# Changes to an antibody Fv modelled against HypA

The target, hydrogenase maturation factor HypA from the PVC group: MHELSLMNNLLTDAIAAANGAPLRALKVRVGPLSGVVIESLQFAFDALTPGTPAEGARLDIEETAPLFHCPHCQTSYTTPVGNYQCPACLATDGELRGGCELDLISIEVPDHV

The starting Fv: VH: QVQLVQSGAEVKKPGASVKVSCKASGYTFDYYFIHWVRQAPGQGLEWMGYINPYNGYTKYAQNFQDRVTMTRDTSISTAYMELSRLRSDDTAVYYCARNDYRKQSVNLPYYWGQGTTVTVSS VL: DIVMSQSPSSLSASVGDRVTITCKSSQSLFHLLLQKYLLAWYQQKPGKSPKLLIYWASTRESGVPDRFSGSGSGTDFTLTISSLQPEDFATYYCQQTLSGATFGQGTKLEIK

The predicted pose of the binder on its target:
């Protein structure tokens, strides 16, 4: 499963960043144009965390929106997924500037002793 | 140093319940899972389940799912295991144990309490 | 629950012997993220709590003599003691650490 491999990479980075502490939560940014199915990403998280320092951790997902640059109007715009037209000139050849994210944003570990 | 000190021996009749305590010291109590493992006389180790003291989350072995309850009181760094509807074959030593994240597993009991003997007889 | 089966249930041997204890799980113990087999071995002497010998199927715990070795993959695992010492007569348990912490039934190692 594609999301299994992606989550494996995210969790590997998160566990390394936790540097020996247990992981309480993981925050990930996901764009609508990333090709990632959120439900499948959650399923992969639930499958990979047992047996690791991340067992029982919470996955927090921050969803972004598509961001385009219109080369004709020289403006940035965002639209609902499925409507890529520039709202000023209706052109459909906008340059993609955001919405493809799959990023580890932060981790939560226990308070200091 | 990590230390787990369990409550004293108990004698119970069939049908009763027992609650064993496990007081932790020498570490931050809610960082680590507490496992409960029992051992009947002359028999092997039997994993009963764990609790995550941080949030109270539990996982129980199938054979104990309907009779065991694991809880904790973080204010006194103490975990509890309660076993209900006792039978004579529940006679055993009951251990609590803490994991060690250096082995990258919450499911590896590493530091053990001294054990609590529970005897169930009519 | 993952079921763990040990063989043999008991074993008689002499000081200096090589012994082998086997352990079989009801499913693979390989963890994709950790890239390890989540299988541990414990030694327990009468009246004492268990002592960790081996984790990740083959990694020896600190302070454990190198006559103890673990091997195996998938569902089949082996603990080997290459030259028995008097202090090695004990009961040995395998344990999976992938989902919960279920133990094998134990192998009692006795002096012949």

The site centred on the target's Pro50–Gly56 loop, flanked by helical Leu11, Ile15 and Leu48, which faced the light chain (LC), and by Pro22, Arg24 and the C-terminal tail, which faced the heavy chain (HC). Binder residues carry HC or LC, and each chain is numbered sequentially. All structures and effects described here are computed predictions, unverified by experiment.

1. The first change was LC Leu33Gln, at a leucine that lay against target Leu11 and Ile15. The predicted outcome was a large loss of affinity relative to the start. The variant had no reliable pose, but a polar amide would probably suit this hydrophobic helix face poorly.

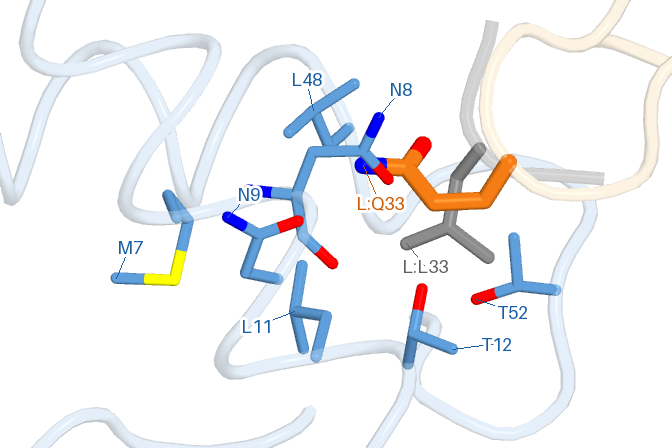
LC Leu33Gln laid onto the earlier pose, with the old side chain gray, the new one orange, and target residues including Leu11, Thr12 and Leu48 blue. Dashes in these pictures mark polar contacts in a single prediction; the text follows the consensus of the predictions, so the two can differ.

2. LC Leu33Glu put a carboxylate at the same position, facing target Leu11 and Ile15. The modelled complex was far less stable than the starting one, and its geometry was uncertain. Together, the glutamine and glutamate results suggested that this patch could not repay the cost of desolvating a polar group.

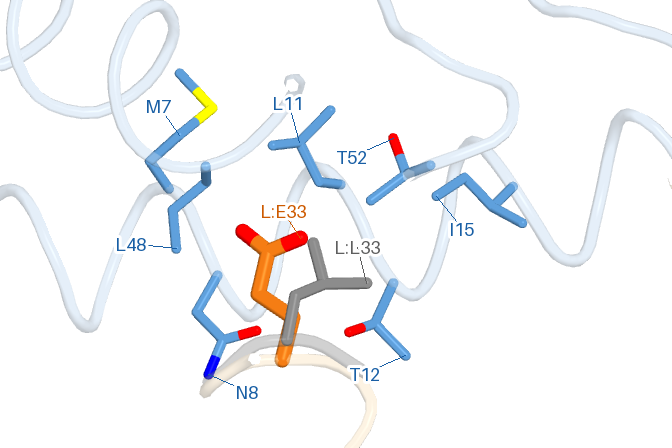
LC Leu33Glu laid onto the earlier pose, near target Leu11, Ile15 and Leu48.

3. HC Tyr54Glu + LC Leu34Ser replaced a ring resting on target Arg24 and a leucine touching target Thr52. The pair brought a steep decline in predicted binding, with no dependable placement. Glutamate might have paired with the arginine, but lost packing at either position may have mattered more.

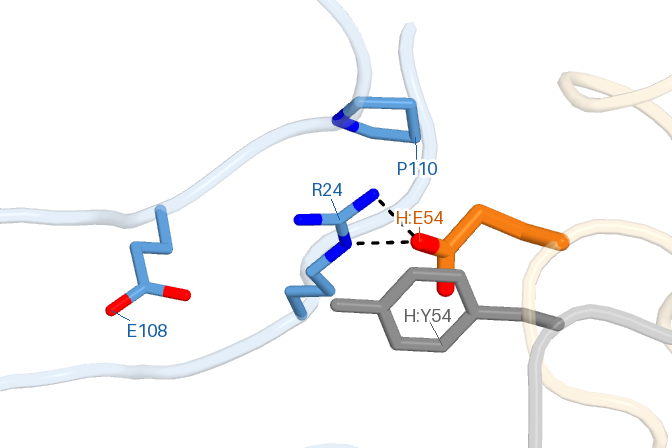
HC Tyr54Glu with target Arg24, Glu108 and Pro110.

4. HC Thr28His altered a threonine that contacted Val113, the target's last residue. The variant was predicted to be a worse binder than the best design so far, still the starting Fv. Its contacts could not be assigned; perhaps the polar imidazole was a poor partner for valine.

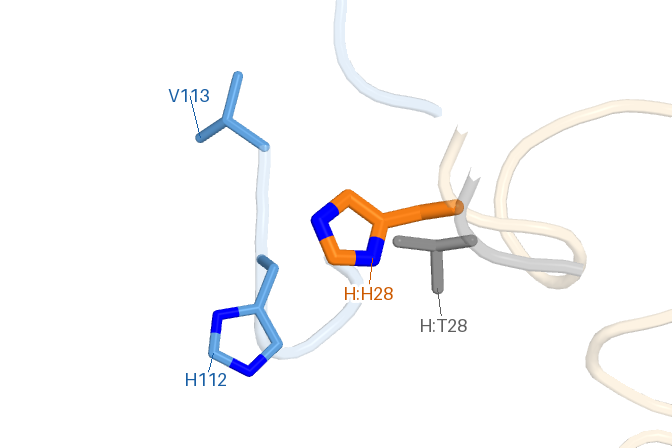
HC Thr28His beside target His112 and Val113.

5. HC Asn99Pro fell at the base of CDR-H3, where the asparagine made no lasting target contact. Computed binding strength seemed about level with the start, and the change was not kept. Proline also stayed clear of the target, and the loop apparently tolerated its restricted backbone.

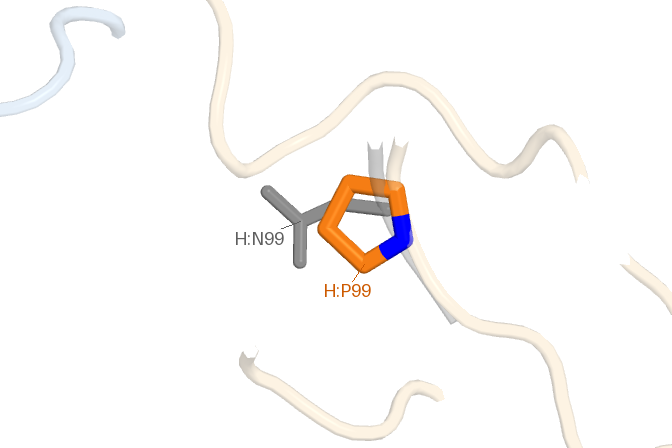
HC Asn99Pro, with no target residue close enough to draw.

6. Next came HC Asp30Trp + LC His31Val. The aspartate's backbone had hydrogen-bonded to target Arg24, while the histidine bonded to the backbone of target Leu48 and Pro50 and touched Thr52. The prediction was a large drop in affinity, without a trustworthy pose. Valine's side chain cannot hydrogen-bond, a plausible cause, although the tryptophan could also have contributed.

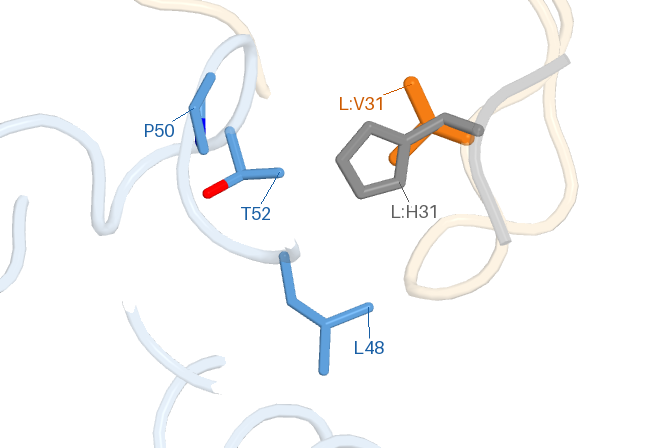
LC His31Val with target Leu48, Pro50 and Thr52.

7. LC Leu34Tyr enlarged the CDR-L1 side chain that sat against target Thr52. Following this change, the complex was computed to be much less stable than the start. No clear arrangement emerged; the long, rigid phenol may not have fitted beside the target loop.

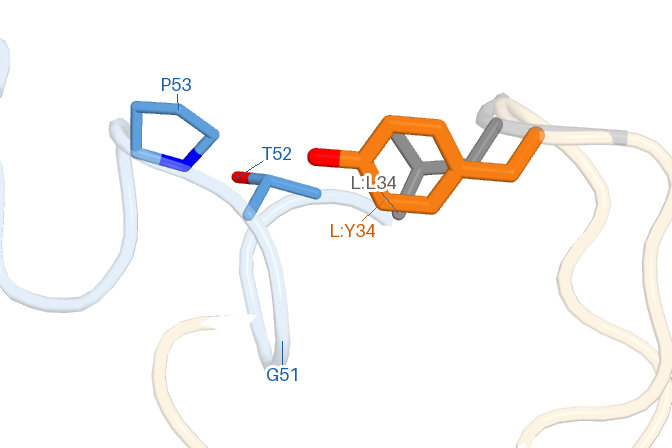
LC Leu34Tyr with target Gly51, Thr52 and Pro53.

8. HC Gln104Gly + HC Ser105Asn altered CDR-H3, where the glutamine leaned on target Pro53 and the serine grazed target Gly51. Together they gave a sharp fall in expected binding and left the pose unresolved. Glycine may have cost packing and loosened the loop, but its effect could not be separated from the asparagine's.

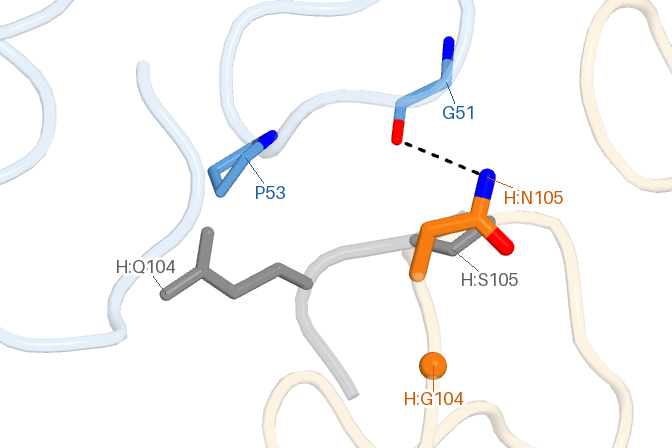
HC Gln104Gly + HC Ser105Asn near target Gly51 and Pro53.

9. HC Tyr101Val + LC Leu38Asp exchanged a tyrosine spanning target Pro22 and Pro53 and a leucine covering target Gly51. In the model, this variant was a far worse binder than the start and could not be placed convincingly. Aromatic rings stack well on proline, so losing the ring, burying a charge, or both could have been responsible.

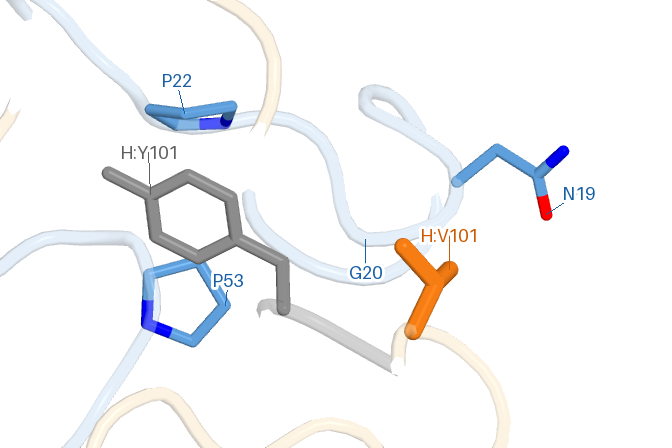
HC Tyr101Val with target Gly20, Pro22 and Pro53.

10. HC Tyr31Trp + LC Leu98Ser replaced a tyrosine lying on target Pro110 and a leucine just brushing target Pro50 and Gly51. Predicted binding strength was higher than for the start, and both changes were carried forward. Tryptophan kept target Pro110 and reached Ala21 and Pro22, while the serine remained peripheral. The broader ring was a plausible explanation, though neither change was tested alone.

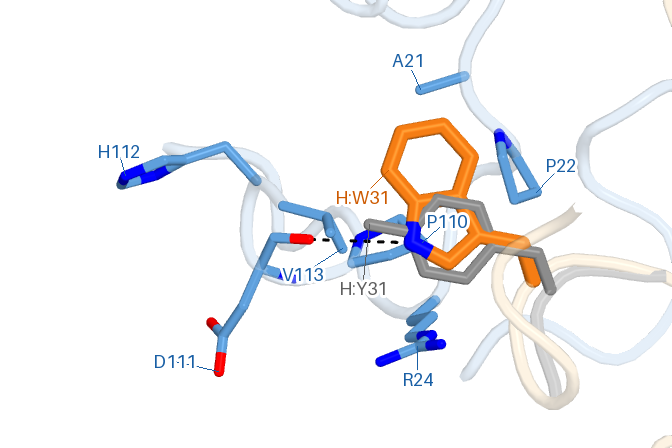
HC Tyr31Trp with target Ala21, Pro22, Arg24 and Pro110.

11. On that background, HC Thr28Trp revisited the threonine touching target Val113. The computed result was a gain of affinity, making this the best design so far. The indole lay against both His112 and Val113 of the target, probably offering the tail more nonpolar surface than threonine or histidine had.

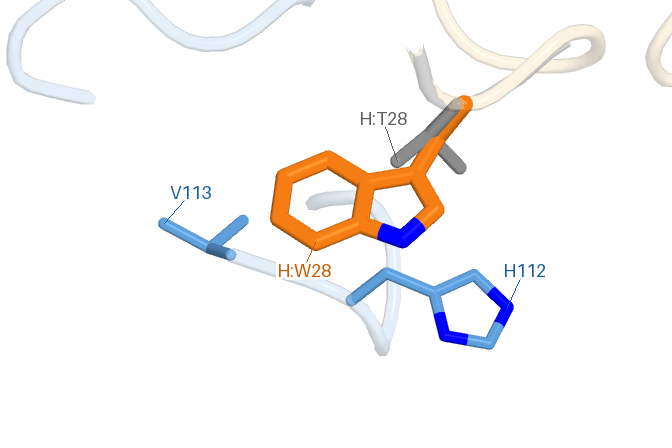
HC Thr28Trp beside target His112 and Val113.

12. LC Leu32Trp + LC Leu34Phe introduced aromatics where the first leucine skimmed target Leu4, Asn8 and Leu48 and the second met target Thr52. The predicted complex was far less stable than that of trial 11, with no well-defined pose. Crowding by a ring at LC position 34 would agree with trial 7, although the tryptophan might equally have interfered.

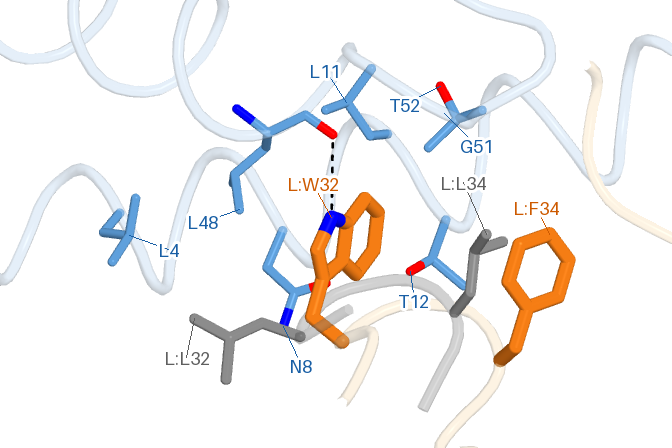
LC Leu32Trp + LC Leu34Phe with target Leu4, Asn8, Leu48 and Thr52.

13. HC Trp31Asp swapped the indole covering target Ala21, Pro22 and Pro110 for a small acid. This brought an improvement in modelled binding over trial 11 and was kept. Aspartate formed a salt bridge with target Arg24, contacted Pro110 and His112, and hydrogen-bonded to that histidine. These polar interactions apparently outweighed the packing given up.

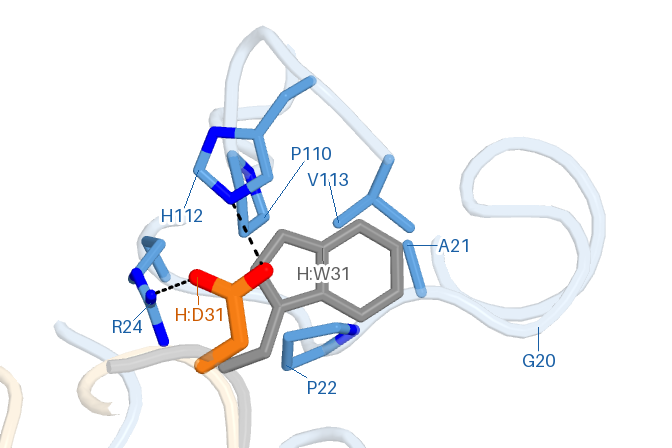
HC Trp31Asp with target Pro22, Arg24, Pro110 and His112.

14. HC Trp28Leu shrank a side chain that by now rested only on target His112. The variant was expected to bind less well than the best design so far, so tryptophan stayed. Leucine touched the same histidine, so the contacts alone did not explain the difference; a broad indole may simply have covered it better.

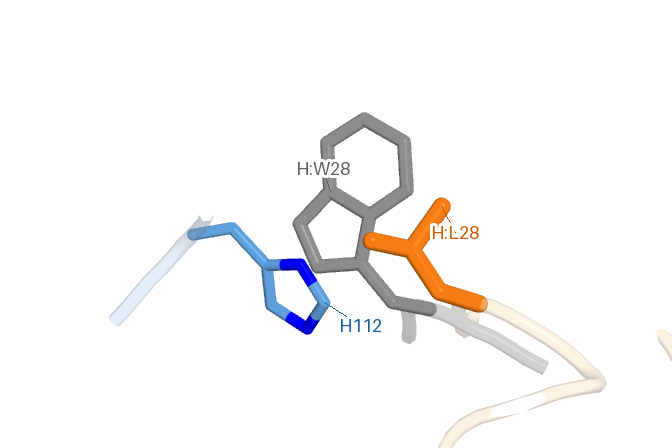
HC Trp28Leu beside target His112.

The best design overall came from trial 13 and carried HC Thr28Trp + HC Tyr31Asp + LC Leu98Ser. It was predicted to bind far better than the start, with moderate confidence in its interface.

Its sequence: VH: QVQLVQSGAEVKKPGASVKVSCKASGYWFDDYFIHWVRQAPGQGLEWMGYINPYNGYTKYAQNFQDRVTMTRDTSISTAYMELSRLRSDDTAVYYCARNDYRKQSVNLPYYWGQGTTVTVSS VL: DIVMSQSPSSLSASVGDRVTITCKSSQSLFHLLLQKYLLAWYQQKPGKSPKLLIYWASTRESGVPDRFSGSGSGTDFTLTISSLQPEDFATYYCQQTSSGATFGQGTKLEIK

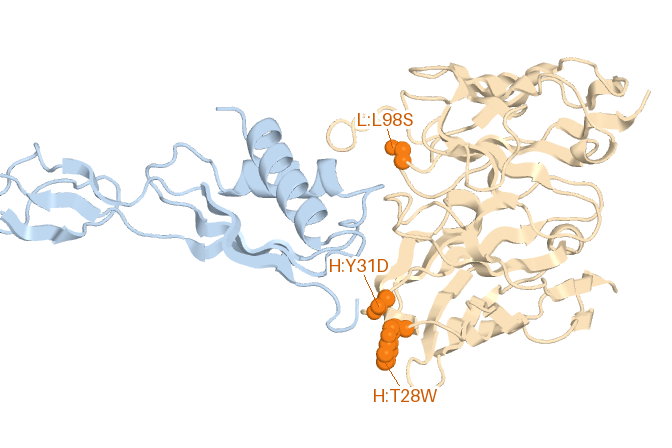
The whole final complex, with the target pale blue, the binder pale orange, and side chains differing from the start as orange spheres.

For this target, the predictions favored a small acid at HC position 31, between target Arg24 and His112, and a large aromatic at HC position 28 against the tail. In CDR-L1 they favored nonpolar LC Leu33 on target Leu11 and Ile15, and aliphatic LC Leu34 on target Thr52.

Paired changes gave less direct support for keeping LC His31 bonded to the target backbone, LC Leu38 over target Gly51, HC Tyr101 and HC Gln104 on the target's prolines, and HC Tyr54 on target Arg24, where it finally also hydrogen-bonded to Glu108. HC Tyr50, HC Val106 and HC Asn107 engaged target Glu55 but were never varied. The predictions argued against polar or charged residues at LC position 33, aromatics at LC position 34, and smaller substitutes for HC Trp28.